The target was a rhodanese-related sulfurtransferase.

Target sequence: MDGEISPSEVESLLETAEAPRIVDIRSPAAFRRGHIPGSENIPFDELPQRVESLAEADRIVTVCPHGQASVQAARLIGSYEGTDTARVESMHGGLTEWDGEFDTETTDATEGPDAPF

Starting nanobody, numbered sequentially along the chain: EVQLVESGGGLVQPGGSLRLSCAASGFSFRLAAMGWFRQAPGQEREFVAAIIWDGSRTDYSDSAEGRFTISRDNAKNTVYLQMNSLKPEDTGVYFCARRVAKLEEPPRMVWGQGTQVTVSS

Predicted complex (target, then binder):
Amino acid sequence: MDGEISPSEVESLLETAEAPRIVDIRSPAAFRRGHIPGSENIPFDELPQRVESLAEADRIVTVCPHGQASVQAARLIGSYEGTDTARVESMHGGLTEWDGEFDTETTDATEGPDAPF
Amino acid sequence: EVQLVESGGGLVQPGGSLRLSCAASGFSFRLAAMGWFRQAPGQEREFVAAIIWDGSRTDYSDSAEGRFTISRDNAKNTVYLQMNSLKPEDTGVYFCARRVAKLEEPPRMVWGQGTQVTVSS
């Protein structure tokens, strides 16, 4: 595995039946405050323990804020025997370059009374 | 260009029902969280209902819970609000809304023009 994928290409794929599994390696708190819709949170430190959950995926994209740590995460996933046939890519530029939609998990006491989402 | 166009408003008697529609274009609707807000004359715009991108979670204001249902049809790029058991206090302009967010920035709302709902005897 040595691939990167642009945020715009990820957004295009998410519109199709060929949507990849998006693995967000940030902390759960960061994930709850905003993430790519449909993405799953597997913090980087937990990834060796949880990589088996990705074994059935055909295409995986790792994401982080700046696109650097997610390269290491993609390499880890690609080195796991159960996922070695998957196409594993890191999103270049990270979530700071993401101009697509964000989803949140609303526990909203701190986000104001009129914006539950 | 992002557009949100509401329809389905009108005059209805107390206890009646209306279904509002919001046709969306110019953004990745299938991935977007959508909502409905309303504004009565002289009042601030208030939250009514919200639905996430795949429809698996919905949220309602206290006044809407049990009476209103938000839904979406991603094939038609349309979000709906089914309003039942309408009361005079439900009168107002109903706005479709899309939340726009970027990492580490406050979210912004994009609004439609609104559709008038009047509940009166």
């Amino acid at each position: 595995m040595d691939g990167e994928i642009s945020p715009s290409e990820v957004e295009s794929l998410l519109e199709t039946a060929e949507a990849p599994r998006i693995v967000d390696i940030r902390s759960p708190a960061a994930f709850r405050r905003g993430h790519i819709p449909g993405s799953e949170n597997i913090p980087f430190d937990e990834l060796p323990q949880r990589v088996e959950s990705l074994a059935e995926a055909d295409r995986i994209v790792t994401v982080c804020p700046h696109g650097q740590a997610s390269v290491q995460a993609a390499r880890l996933i690609g080195s796991y025997e159960g996922t070695d046939t998957a196409r594993v890519e890191s999103m270049h530029g990270g979530l700071t370059e993401w101009d697509g939609e964000f989803d949140t998990e609303t526990t909203d006491a701190t986000e104001g009374p009129d914006a539950p989402f | 260009e992002v557009q949100l166009v509401e329809s389905g408003g009108g005059l209805v008697q107390p206890g009646g029902s209306l279904r509002l529609s919001c046709a969306a274009s110019g953004f990745s609707f299938r991935l977007a969280a959508m909502g409905w807000f309303r504004q009565a004359p002289g009042q601030e715009r208030e939250f009514v209902a919200a639905i996430i991108w795949d429809g698996s979670r919905t949220d309602y204001s206290d006044s809407a819970e049990g009476r209103f249902t938000i839904s979406r049809d991603n094939a038609k790029n349309t979000v709906y609000l089914q309003m039942n058991s309408l009361k005079p206090e439900d009168t107002g302009v109903y706005f479709c809304a899309r939340r726009v967010a970027k990492l580490e920035e406050p979210p912004r709302m994009v609004w439609g023009q609104g559709t008038q709902v009047t509940v009166s005897s």

All the structures and binding effects described here were predicted by computation, and none was measured in a laboratory.

The first design put tyrosine in place of Met109, a CDR3 residue that lay against Phe117 of the target. This variant was predicted to perform worse than the starting nanobody, which remained the working design. The modelled complex was too uncertain to show what the tyrosine touched. A rigid ring may have been harder to accommodate than a flexible methionine, at least with the rest of the loop as it stood.

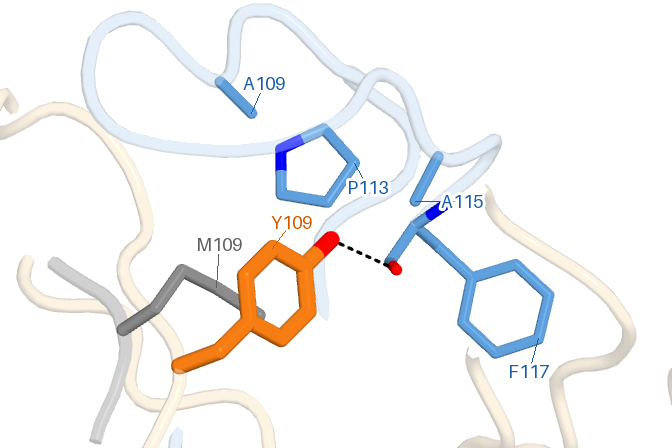
Tyrosine in place of Met109, with the old side chain in gray, the new one in orange, and target residues Ala109, Pro113, Ala115 and Phe117 in blue. In every panel, a dashed line is a polar contact in that particular model; the description keeps to bonds found in a majority of the models.

Next came asparagine in place of Leu31 in CDR1, where the leucine nestled against the target's Leu14, Pro37 and Glu101. Once this mutation was introduced, the nanobody became a far weaker binder in the prediction. No reliable pose emerged, but the original contacts suggested a reason. The target's leucine and proline offered a greasy surface, and a polar amide would have paid to shed its water there with little in return.

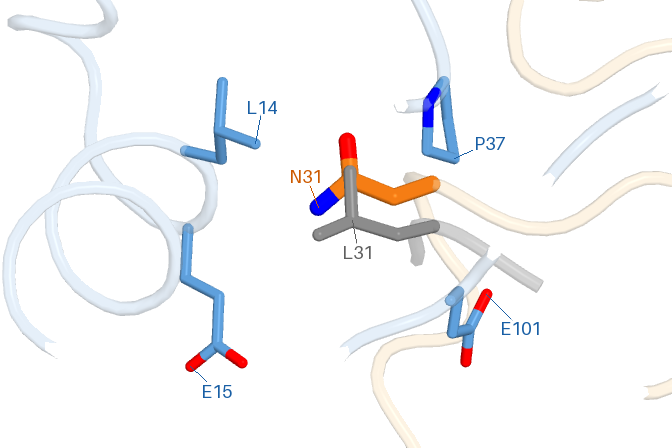
Asparagine in place of Leu31, beside target residues Leu14, Glu15, Pro37 and Glu101.

The third design combined glycine in place of Leu31 with asparagine in place of Asp59. The leucine covered the patch just described, while the aspartate, in CDR2, had no consistent partner on the target. Under these mutations the predicted affinity fell steeply, and the nanobody could not be placed with any certainty. The two effects could not be separated, although losing the leucine's nonpolar bulk would fit the earlier result at position 31.

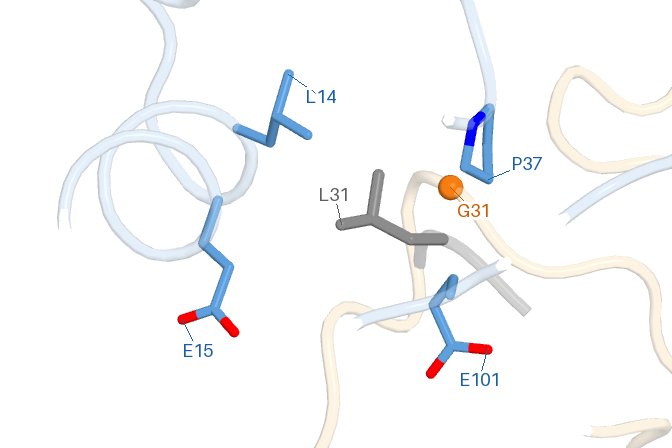
Glycine in place of Leu31, with the target's Leu14, Glu15, Pro37 and Glu101.

In CDR3, histidine in place of Arg99 was paired with valine in place of Ala101. The arginine had hydrogen-bonded to the backbone of the target's Phe102 and leaned on its Phe117, and the alanine had also touched Phe102. Against the target, this variant was predicted to do far worse than the working design, and it gave no dependable structure. Histidine probably lacked the reach to do both of the arginine's jobs, but the branched valine could also have contributed.

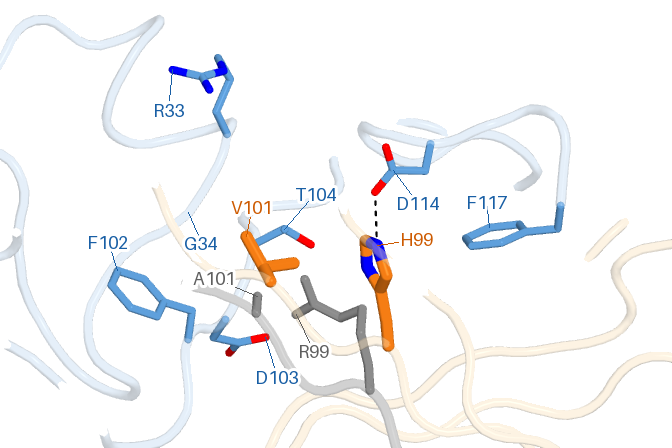
Histidine in place of Arg99 and valine in place of Ala101, among target residues including Phe102, Asp103, Thr104 and Phe117.

Serine was then tried in place of Ala32, a CDR1 residue whose methyl group rested against the target's Glu101. With the serine in, the nanobody was expected to bind more weakly. Its new contacts could not be read with confidence. One possibility was that the site was snug and gave the added hydroxyl no well-oriented hydrogen-bond partner.

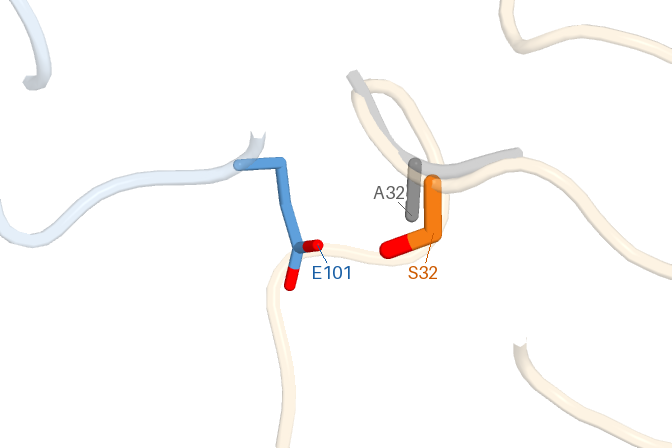
Serine in place of Ala32, next to the target's Glu101.

Another design put tryptophan in place of Lys102, the CDR3 residue that formed a salt bridge with the target's Asp99. The computed affinity dropped sharply, and the binding pose was left unresolved. A neutral indole could not have kept the charge pair, and its bulk may have been an additional burden.

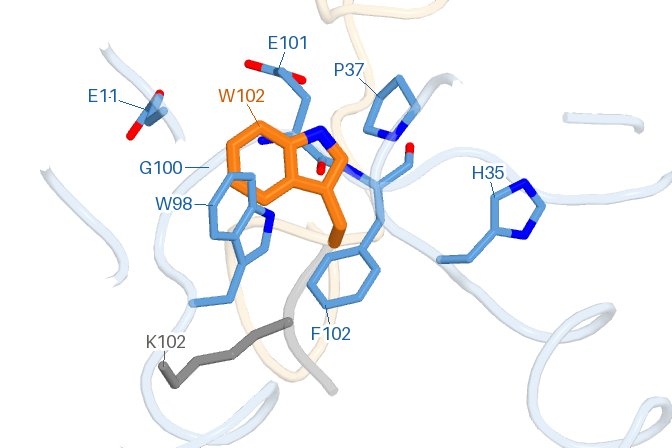
Tryptophan in place of Lys102, laid onto the earlier design's pose, with target residues including Trp98, Gly100, Glu101 and Phe102.

Methionine in place of Ala101 was then combined with tyrosine in place of Met109. The old residues had touched the target's Phe102 and Phe117, respectively. This variant was predicted to outperform the working design, and both mutations were carried forward. Met101 lay on the target's Phe102, while Tyr109 packed against its Pro113 and Phe117 and hydrogen-bonded to the Phe117 backbone. Elsewhere, the nanobody's Ser28 lost a hydrogen bond to the target's Glu11. Since the tyrosine alone had been unfavorable, the methionine evidently made the difference, perhaps by covering the target's Phe102 more fully and steadying the loop. Whether the tyrosine helped in its company remained open, because the methionine was not tried alone.

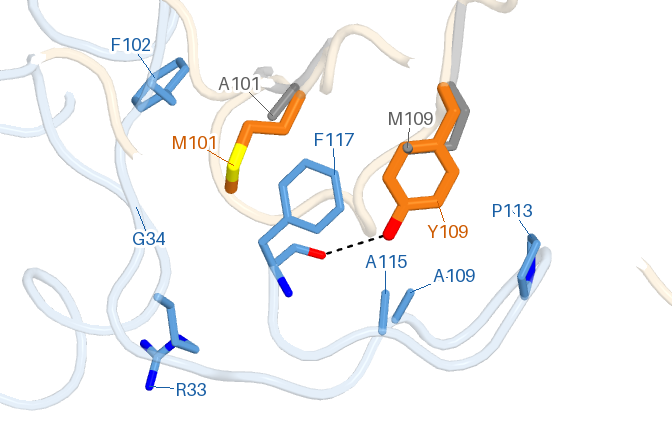
Methionine in place of Ala101 and tyrosine in place of Met109, with target residues including Phe102, Pro113 and Phe117.

The next design had tyrosine in place of Pro106, a CDR3 residue that made no lasting contact with the target. Once the tyrosine was introduced, the nanobody became a much weaker binder in the model. There was no trustworthy pose to explain this, though a large aromatic ring may have crowded this part of the loop.

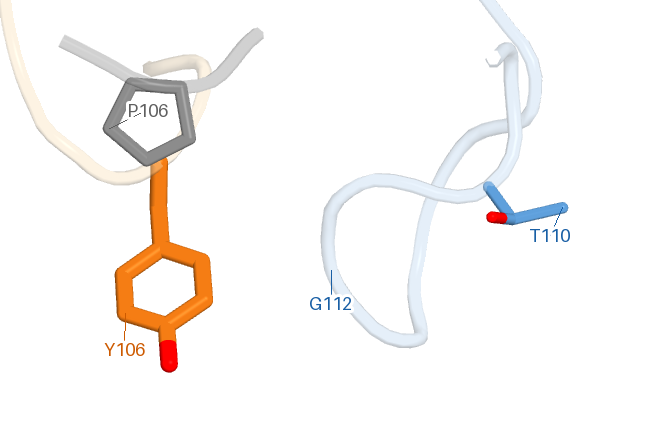
Tyrosine in place of Pro106, near the target's Thr110 and Gly112.

Asparagine was also tried in place of the same Pro106. Under this mutation the predicted affinity rose, and Asn106 joined the working design. The asparagine itself only grazed the target's Pro113 and Asp114, but the nanobody's Pro107 now met Pro113, and its Tyr109 gained a contact with the target's Ala115. The benefit was therefore probably indirect, with a small polar residue letting its neighbors settle against the target. Removing the proline was not enough in itself, as the tyrosine had shown.

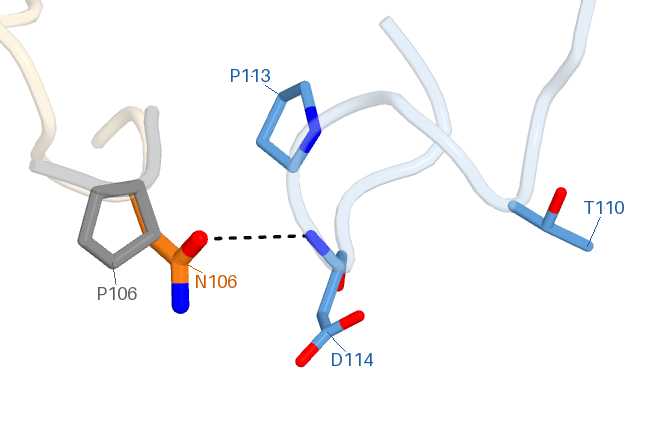
Asparagine in place of Pro106, near the target's Thr110, Pro113 and Asp114.

Isoleucine then went in place of Leu103, a CDR3 residue that sat against Leu95, Thr96 and Phe102 of the target. The variant was predicted to fare far worse than the working design. Isoleucine touched the same residues, so its own contacts did not explain the drop. Further along the loop, however, Pro107 lost the target's Pro113, and Tyr109 lost the target's Ala115. Isoleucine branches next to the backbone, and that difference in shape may have shifted the loop.

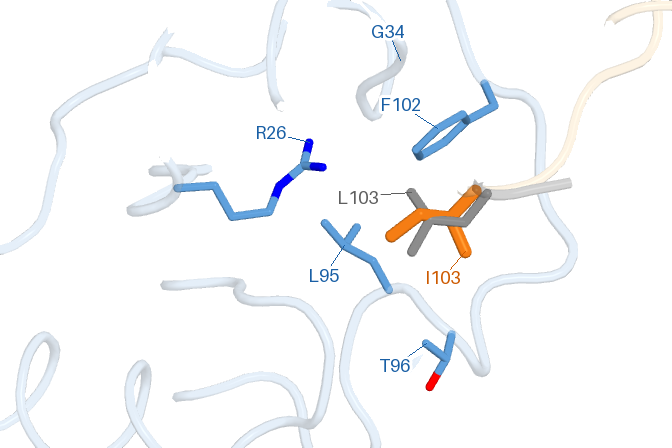
Isoleucine in place of Leu103, with target residues Arg26, Gly34, Leu95, Thr96 and Phe102.

The following design carried isoleucine in place of Met34 and asparagine in place of Arg98. The methionine, in CDR1, had only brushed the target's Phe117, whereas the arginine, in CDR3, had formed a salt bridge with the target's Glu101. With both mutations in, the nanobody was expected to bind far more weakly, and no convincing pose was obtained. Loss of the charge pair was a plausible cause, but the isoleucine might also have disturbed the nanobody's internal packing.

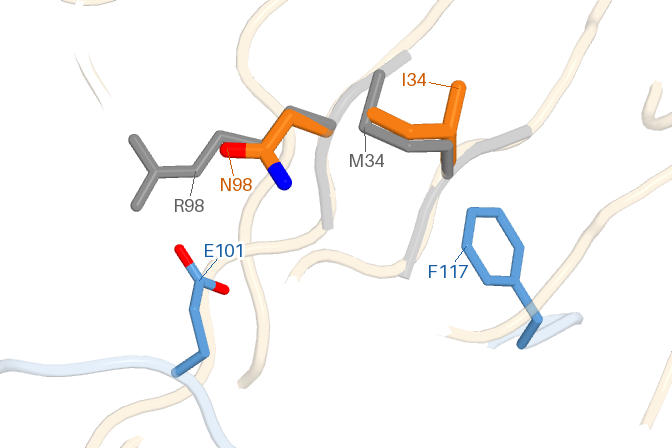
Asparagine in place of Arg98 and isoleucine in place of Met34, laid onto the earlier design's pose, with the target's Glu101 and Phe117.

In CDR2, arginine was put in place of Ile52, which had made only glancing contact with the target's Asp103. The computed affinity moved sharply upward, and this became the working design. Arg52 formed a salt bridge with that aspartate, although the nanobody's Pro107 lost its contact with the target's Pro113. The likely explanation was that isoleucine had offered little to a nearby carboxylate, while a long, positively charged side chain could reach it and pair with it.

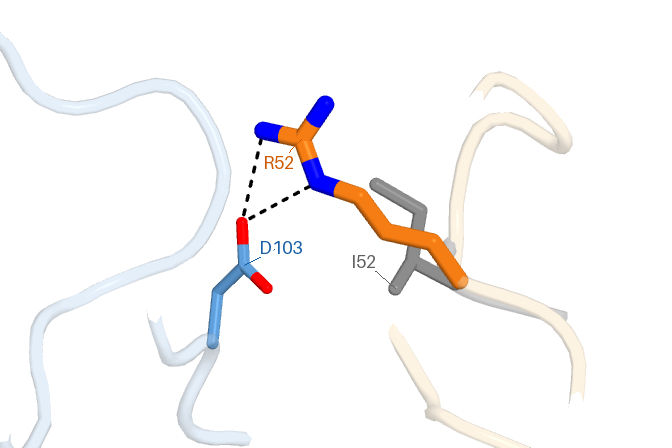
Arginine in place of Ile52, beside the target's Asp103.

Tyrosine was next tried in place of Leu103, which in the working design touched the target's Pro65, Leu95, Thr96 and Phe102. This variant was predicted to perform on par with the working design, and the leucine was kept. Tyrosine reached the same partners, while the nanobody's neighboring Glu104 lost a salt bridge to the target's Arg33. The site apparently had room for a ring, which supported the idea that the trouble with isoleucine had been its branching.

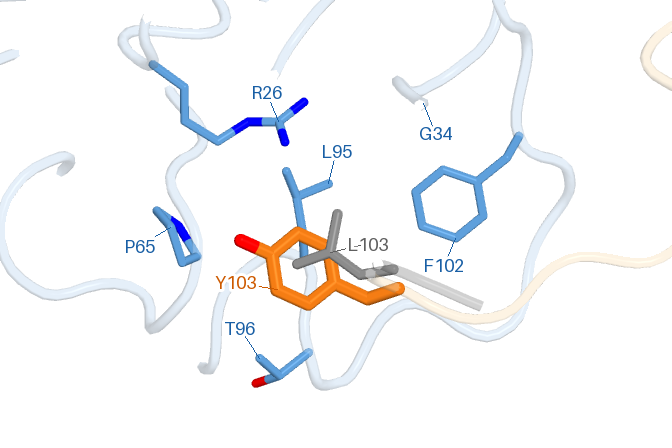
Tyrosine in place of Leu103, with target residues including Pro65, Leu95, Thr96 and Phe102.

Two CDR1 mutations came together, asparagine in place of Phe27 and isoleucine in place of Gly35. The old residues had scarcely reached the target, at its Glu101 and Phe117, respectively. Once the pair was introduced, the nanobody became a far weaker binder in the prediction, with no well-defined pose. Such marginal contacts hardly accounted for the loss. Either removing an aromatic ring or forcing bulk into a glycine site could have upset the nanobody's own structure, and this design could not distinguish the two.

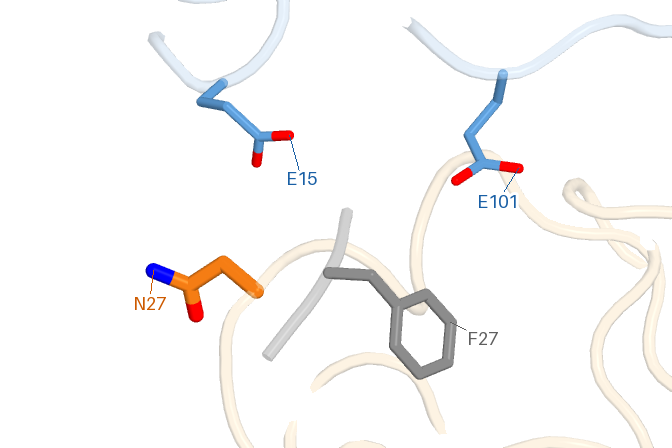
Asparagine in place of Phe27, laid onto the earlier design's pose, with the target's Glu15 and Glu101.

Threonine was then put in place of Met101, which by now lay across both Phe102 and Thr104 of the target. Under this mutation the modelled affinity moved downward, so the methionine stayed. Threonine still touched the target's Phe102 but no longer its Thr104, and the nanobody's Arg99 also lost a hydrogen bond to Thr104. As in the earlier comparison with alanine, the position seemed to prefer a long, flexible, nonpolar side chain.

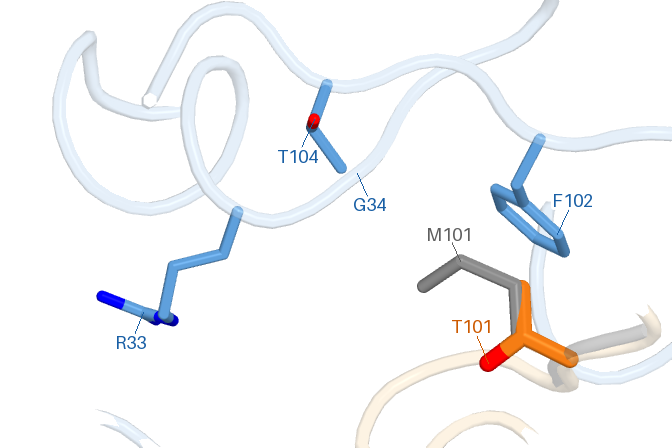
Threonine in place of Met101, with target residues Arg33, Gly34, Phe102 and Thr104.

Isoleucine was tried in place of Asp59, the CDR2 residue that still had no regular contact with the target. This variant was predicted to do about as well as the working design and was not carried forward. The isoleucine just skimmed the target's Pro116 and Phe117, presumably burying too little surface to matter.

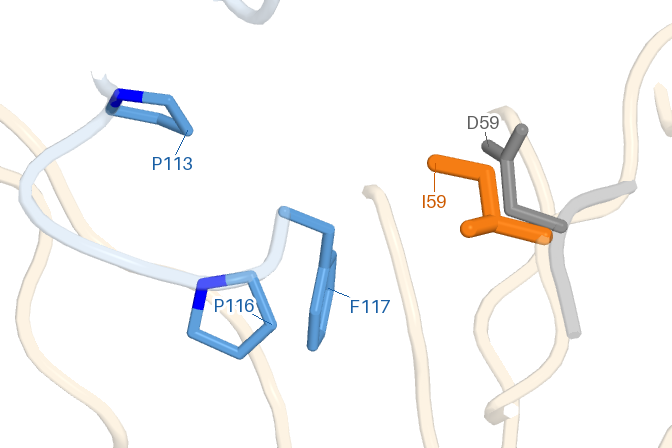
Isoleucine in place of Asp59, near the target's Pro113, Pro116 and Phe117.

The best design overall carried arginine in place of Ile52, methionine in place of Ala101, asparagine in place of Pro106 and tyrosine in place of Met109. It was predicted to bind far better than the starting nanobody, and its interface was modelled with confidence.

Its sequence was: EVQLVESGGGLVQPGGSLRLSCAASGFSFRLAAMGWFRQAPGQEREFVAAIRWDGSRTDYSDSAEGRFTISRDNAKNTVYLQMNSLKPEDTGVYFCARRVMKLEENPRYVWGQGTQVTVSS

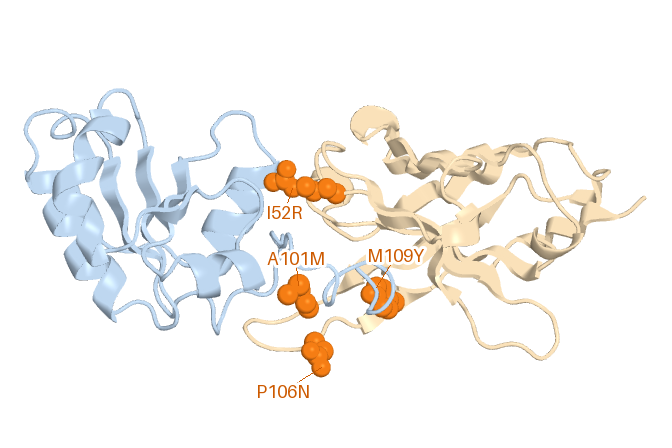
The whole final complex, with the target in pale blue, the nanobody in pale orange, and the side chains of Arg52, Met101, Asn106 and Tyr109 as orange spheres.

Taken together, the predictions favored a binder that met the target's acidic loop with long, positively charged side chains. The nanobody's Lys102, Arg98 and Arg52 paired with the target's Asp99, Glu101 and Asp103, respectively, and single mutations supported the choices at 52 and 102. The nanobody's Arg99 added hydrogen bonds to the target's Phe102 backbone and Thr104, although it, like Arg98, was only changed alongside another residue.

Around those charges, the predictions favored nonpolar side chains of suitable shape. These were leucine at 31 against the target's Leu14 and Pro37, methionine at 101 across its Phe102 and Thr104, and leucine or tyrosine at 103 against its Pro65, Leu95, Thr96 and Phe102. The target's Phe117 was cradled by the nanobody's Ala33, Phe37, Phe47, Ala50, Arg99 and Tyr109, with that tyrosine favored only together with Met101. Alanine was preferred to serine at 32 and asparagine to proline at 106, while aspartate and isoleucine served about equally at 59. The predictions argued against giving up the positive charges facing the acidic loop, and against a polar residue or glycine at 31, a short side chain at 101, branching next to the backbone at 103, or a bulky ring at 106.